# A nanobody against a NifU N-terminal domain protein

The target was a NIF system FeS cluster assembly NifU N-terminal domain-containing protein from Verrucomicrobiota.

Target sequence: MTKDAYREILEFHAEHPQGSEPLEDHDCEGTYRSQKTGNHCSVRIKLADGAIERLSAEVKGSALARACASLMVSALVGVRMSEARKTALGVKSFLEAKDASDLPGELIVYRSILSFPERFDCALLAWRAFLESEGS

Starting nanobody (VHH): EVQLVESGGGLVQTGDSLRLSCAASGSISRFSPMAWFRQAPGKQRELVARVFLEIATHYADFAKVRFTISRDTAKQTVYLQMSSLRPEDTAVYYCAVILKSRAYWGQGTQVTVSS

Co-folded model of the target and the binder:
């Protein structure tokens, strides 16, 4: 584990935001607006046979909120919706409840955020929007 | 345009090992995850393993002990080492790369494990 790896992951997602353009054709939509900051995210999901075929996250917020939304898209595309919701709950629990369970793959970057509670709102914005998603 | 080509599948016996390979042609970022999925006849496609860069891995529960994913980012190639194979591992194994908002899939390679 190195700070250089965490930085590279977040830099990539800030420079090359995944899923930043909203989907026109979607099966599910979720939104979340932070009462603390007024930042918001809209998530749209296209499903194929219960798996996420395409995923967008349109964010109005900080660079960190946009990078974390891109990270979410990269982590969830191809995954079954039920497993994706478990992942989203795991990310929330990791930050909010300080659950020591390791997060899979590139989501390990959340270790670098854990010590900075002031960043949690931005880091979770898209995940909260995703958890609000149901058939629209 | 990205194309993915899997190889290394075949017919083996219970307890055998196999190594699958998947090479991507065309340009992909080293930050785009690569993954293996599988689909048995009549079943839904399921994640086997995914890797980010060369170090950040995620495995399905059934794969955690017996399978190892690895990646050579310079060669744009992902591997799946499968050990202690069982008949329930019989499936078409698909390579994937996650790029932008979707997955790009290879054509698949058949793995058949006889009892």
């Amino acid at each position: 584990m190195t700070k250089d790896a965490y930085r590279e992951i977040l830099e990539f997602h800030a420079e090359h935001p995944q899923g930043s353009e909203p989907l026109e054709d979607h099966d599910c939509e979720g939104t979340y607006r932070s009462q603390k900051t007024g930042n918001h995210c809209s998530v749209r999901i296209k499903l194929a046979d219960g798996a996420i075929e395409r995923l967008s996250a349109e964010v109005k917020g900080s660079a960190l909120a946009r990078a974390c939304a891109s990270l979410m898209v990269s982590a969830l595309v191809g995954v079954r919706m039920s497993e994706a919701r478990k992942t989203a709950l795991g990310v929330k629990s990791f930050l909010e409840a300080k659950d020591a369970s390791d997060l899979p793959g590139e989501l390990i970057v959340y270790r670098s955020i854990l010590s900075f509670p002031e960043r949690f709102d931005c880091a979770l914005l898209a995940w909260r929007a995703f958890l609000e998603s149901e058939g629209s | 345009e990205v194309q993915l080509v899997e190889s290394g599948g075949g017919l083996v016996q219970t307890g055998d090992s196999l190594r699958l390979s998947c090479a991507a042609s065309g340009s992909i970022s080293r930050f785009s995850p690569m993954a293996w999925f599988r689909q048995a006849p009549g079943k839904q496609r399921e994640l086997v393993a995914r890797v980010f860069l060369e170090i950040a891995t995620h495995y399905a529960d059934f794969a955690k002990v017996r399978f190892t994913i690895s990646r050579d980012t310079a060669k744009q190639t992902v591997y799946l080492q499968m050990s202690s194979l069982r008949p329930e591992d019989t499936a078409v194994y698909y390579c994937a790369v996650i790029l932008k908002s979707r997955a790009y899939w290879g054509q698949g390679t058949q793995v058949t494990v006889s009892s």

Residues are numbered sequentially along each chain, without an antibody numbering scheme. All structures and binding outcomes described here were computed, and none was measured.

The site had several adjoining parts. The nanobody's CDR1 lay against a target helix bearing E8, I9 and F12. CDR2 also reached this helix, along with target S74 and A75 and the segment from P104 to E106. CDR3 met target Q18, S74, V77 and the strand containing R54 and L55, while framework residues F37 and Q44 touched target G78 and R80, respectively. Each trial altered the working design, meaning the highest-ranked sequence up to that point, and was compared with it.

## CDR2 and the surface around target G105

In trial 1, R50W scored far below the starting design. Binder R50 had donated hydrogen bonds to the target backbone at S74 and A75 and rested against A75. With tryptophan there, the complex could not be modelled with confidence. A rigid indole probably could not replace a flexible side chain whose tip offers several donors to backbone carbonyls. Arginine was retained.

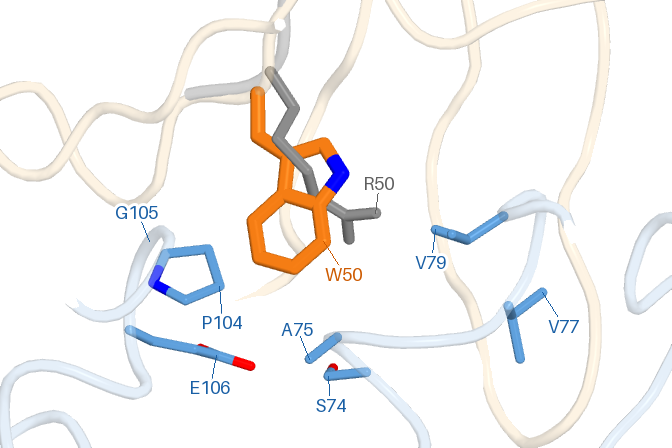
R50W near target S74, A75 and E106, with the old side chain in gray, the new one in orange and target residues in blue. In every panel, a dashed line is a polar contact in that particular model; the text follows the consensus of the predictions, so the two can differ.

Trial 2 made the substitution A56F, and predicted binding was improved. The binder's alanine had touched only target G105, whereas phenylalanine also reached A5, Y6, I9 and I108. The ring appeared to cover a largely nonpolar patch that a methyl group had left unused. F56 entered the working design.

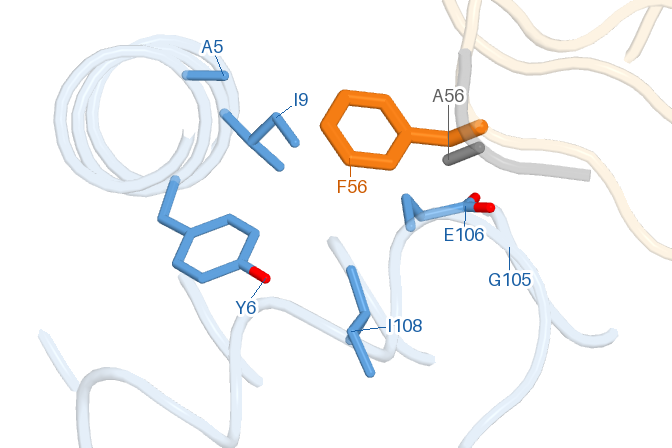
A56F among target A5, Y6, I9, G105 and I108.

F56S, in trial 3, ranked lower. Serine stayed against target G105 and formed a hydrogen bond to its backbone, but gave up A5, Y6, I9 and I108. That polar contact apparently did not compensate for the lost nonpolar surface, and F56 was kept.

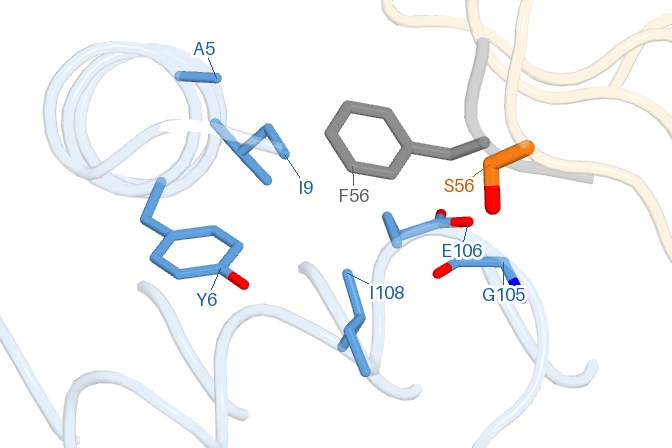
F56S with target A5, Y6, I9, G105 and I108.

## CDR1 on the helix bearing target E8 and F12

Trial 4 combined R30L and F31L, a pair predicted to be deleterious. Binder R30 had formed a salt bridge with target E8, while L30 made no consistent contact. F31 had lain against both E8 and F12, but L31 reached only F12. New hydrogen bonds in CDR3, from binder I98 to target Q18 and from binder S101 to target L55, did not offset the change. The pair was dropped, and this trial alone could not apportion the loss.

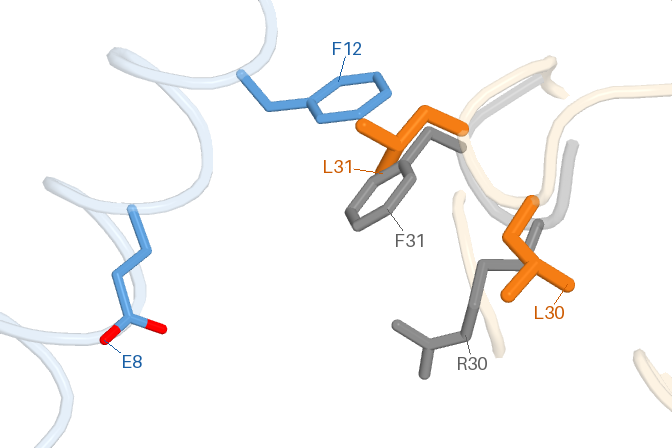
R30L and F31L beside target E8 and F12.

Trial 5 tested F31L alone, and it too scored below the working design. Leucine again touched target F12 but not E8. Since both side chains are hydrophobic, the flat shape and reach of the ring probably mattered more than nonpolar character alone. F31 stayed.

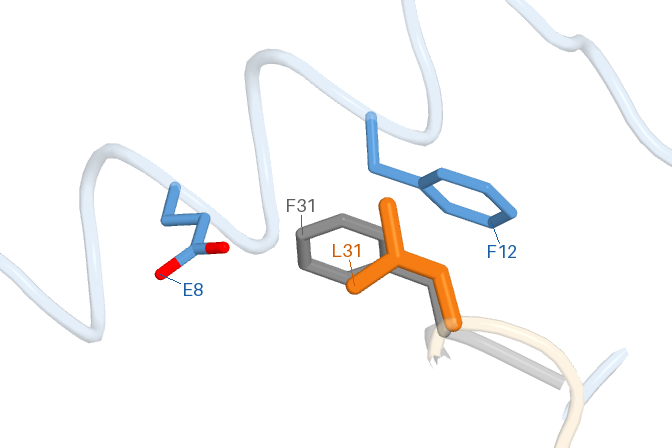
F31L beside target E8 and F12.

With R30K in trial 6, predicted binding was essentially unchanged. Lysine preserved the positive charge but held no steady contact with the target, so the salt bridge to E8 was lost at little apparent cost. Such bridges often contribute little when water can solvate both partners. The working design kept R30.

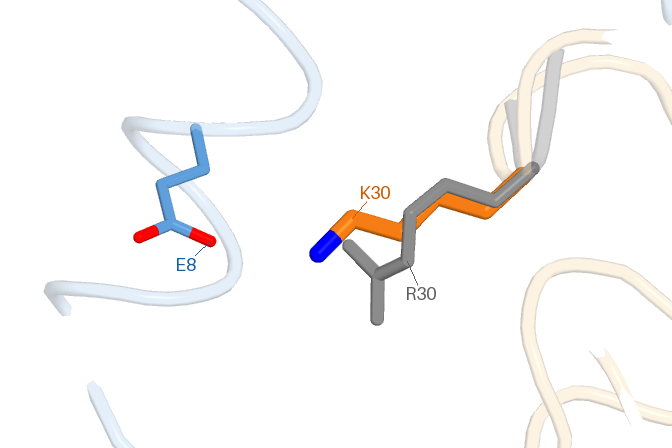
R30K and target E8.

## CDR3 beside target V77

A103P ranked lower in trial 7. The binder's alanine had only grazed target E53 and V77, and proline sat more firmly against V77, so the contacts did not explain the result. Proline restricts the backbone and removes an amide hydrogen, which may have disturbed the neighboring stretch where binder S101 paired with target L55. Alanine was retained.

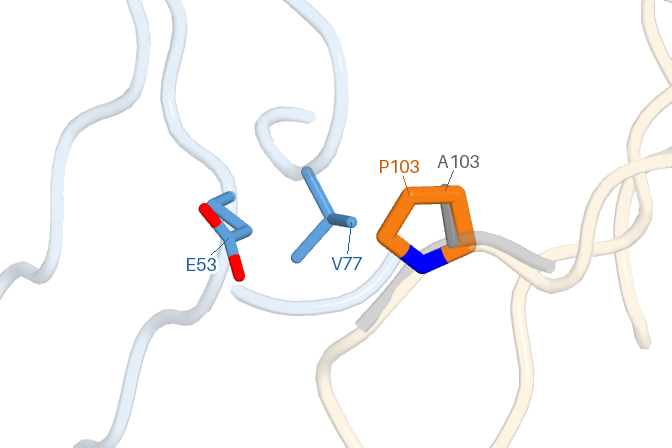
A103P near target E53 and V77.

## CDR2 side chains near target I9

Trial 8 introduced F56Y, which was predicted to be neutral. Tyrosine kept the contacts with target G105 and I108 but not those with A5, Y6 and I9. Taken with the alanine and serine variants, this suggested that a large ring reaching I108 mattered more than the full set of helix contacts. F56 remained in place.

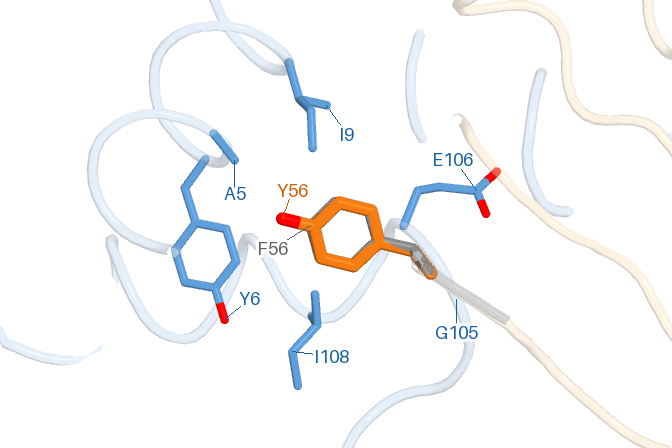
F56Y with target A5, Y6, I9, G105 and I108.

F52Y, in trial 9, scored above the working design. Like the phenylalanine before it, binder Y52 lay against target I9 and E106, but its hydroxyl added a hydrogen bond to H13. The same added hydroxyl had brought no gain at position 56; here it probably helped because it found a partner while the ring kept its contacts. Y52 was carried forward.

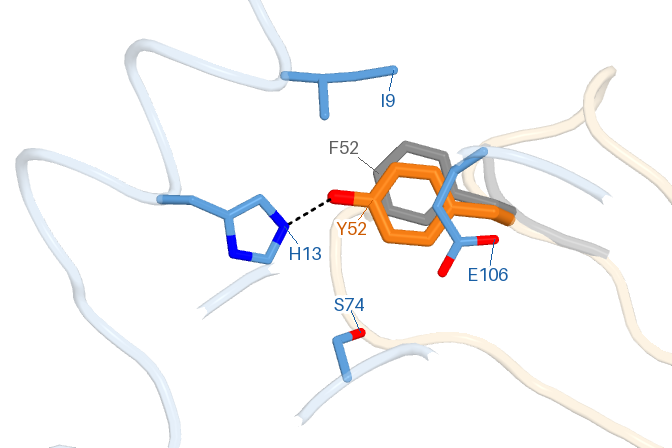
F52Y among target I9, H13, S74 and E106.

## The CDR loops along the helix and its surroundings

Trial 10 paired F31H with K100G, and the combination was predicted to be beneficial. By then binder F31 touched target E8, I9 and F12. Histidine preserved all of these contacts and added a hydrogen bond to E8, as a flat ring with polar nitrogens can. In CDR3, G100 kept the backbone hydrogen bond that K100 had made to target Q18, an interaction needing no side chain.

Elsewhere, binder S101 gained a hydrogen bond to the backbone of target L55, and binder R102 came close to the like charge of target R54. Neither substitution was tested alone, so the gain belonged to the pair, and both joined the working design.

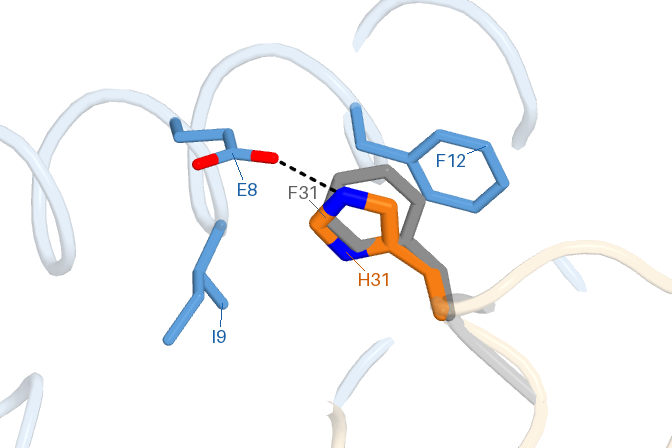
F31H beside target E8, I9 and F12.

Predicted binding was reduced by Y52F together with T57G in trial 11. Phenylalanine still touched target I9 and E106 but lost the bond to H13. Binder T57 had been making only slight contact with target G105, and glycine formed a backbone hydrogen bond there. Binder Q44 gained a bond to the backbone of target D49, while binder S29 lost target F12 and binder H31 lost target I9. The result agreed with the value of the Y52 hydroxyl in trial 9, although T57G may have contributed. Neither substitution was kept.

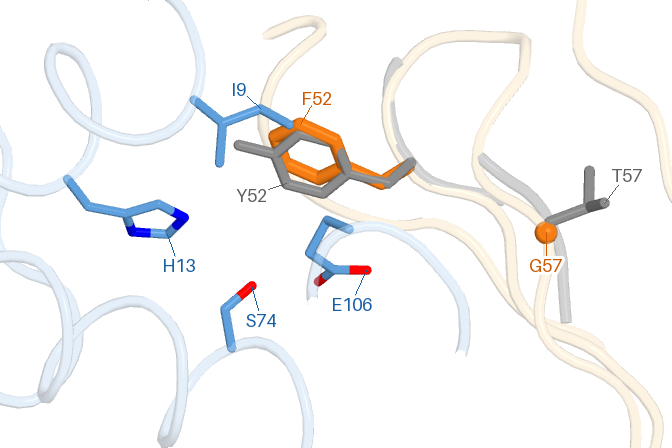
Y52F with target I9, H13, S74 and E106.

In trial 12, H31G ranked below the working design. Removing the ring abolished the hydrogen bond to target E8 and the close fit against E8, I9 and F12, leaving only a glancing contact with F12. Unlike binder position 100, this position evidently worked through its side chain. H31 was retained.

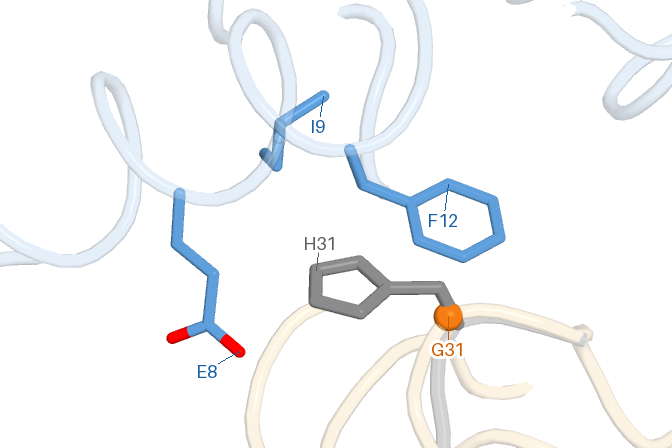
H31G beside target E8, I9 and F12.

Trial 13 combined H31V and R102W and scored lower. Valine, like leucine earlier, reached only target F12. Tryptophan stayed against target R54 and removed the close approach of positive charges, and binder Q44 gained a bond to the backbone of target D49. However, binder S29 lost target F12, and binder R30 lost its salt bridge to target E8. The weakened grip of CDR1 was a plausible cause, but the effect of R102W could not be separated. Both were set aside.

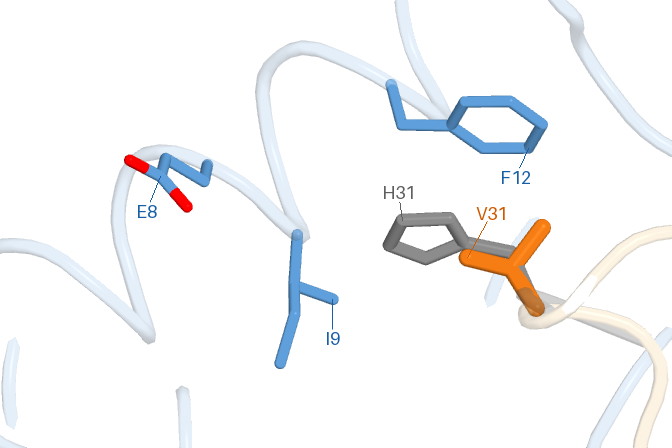
H31V beside target E8, I9 and F12.

## Charged binder residues near target E106 and E8

R50Y with L53F, in trial 14, ranked far lower. In the working design, binder R50 bonded to the backbone of target S74 and formed a salt bridge with E106, while binder L53 touched target I9. The variant yielded no reliable model of the complex and was discarded. The resemblance to R50W pointed toward the loss of arginine, although crowding by F53 could not be excluded.

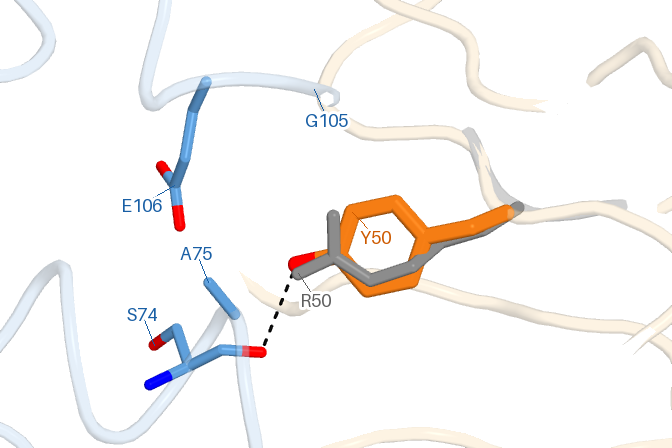
R50Y near target S74, A75, G105 and E106.

Trial 15 revisited R30K and scored about level with the working design. This time lysine preserved the salt bridge to target E8. The substitution had thus been neutral with and without the bridge, suggesting that this contact was a minor one. R30 was kept.

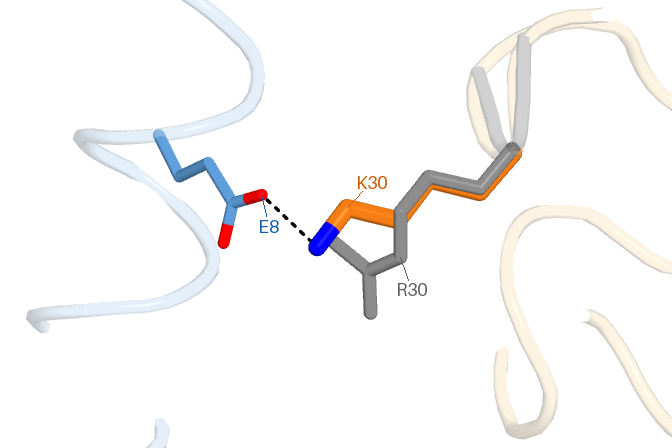
R30K with target E8.

## The interface as a whole

The best design overall emerged from trial 10 and carried F31H, F52Y, A56F and K100G. It ranked far above the starting nanobody, and its interface was predicted with confidence.

Final sequence: EVQLVESGGGLVQTGDSLRLSCAASGSISRHSPMAWFRQAPGKQRELVARVYLEIFTHYADFAKVRFTISRDTAKQTVYLQMSSLRPEDTAVYYCAVILGSRAYWGQGTQVTVSS

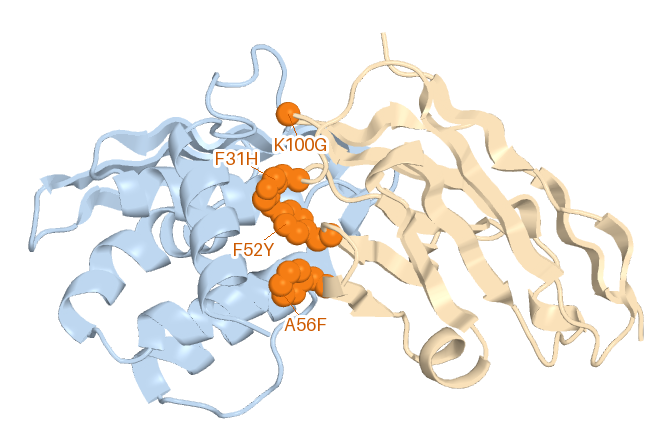
The final complex, with the target in pale blue, the binder in pale orange and side chains that differ from the start as orange spheres.

The predictions favored a binder that presents rings to the target helix and the surface beside it. Binder position 56 called for phenylalanine or tyrosine against target G105 and I108. Position 52 favored tyrosine, resting on target I9 and E106 and bonding to H13. Position 31 favored a flat ring spanning target E8 and F12, with histidine, accompanied by G100, in the top design.

Among the polar contacts, the predictions favored keeping binder R50 beside target S74 and E106, and the best design retained the CDR3 backbone bonds to target Q18 and L55. Binder position 30 accepted either arginine or lysine. The choices to avoid were aromatic replacements for R50, small side chains at 56, glycine or aliphatic residues at 31, and proline at 103.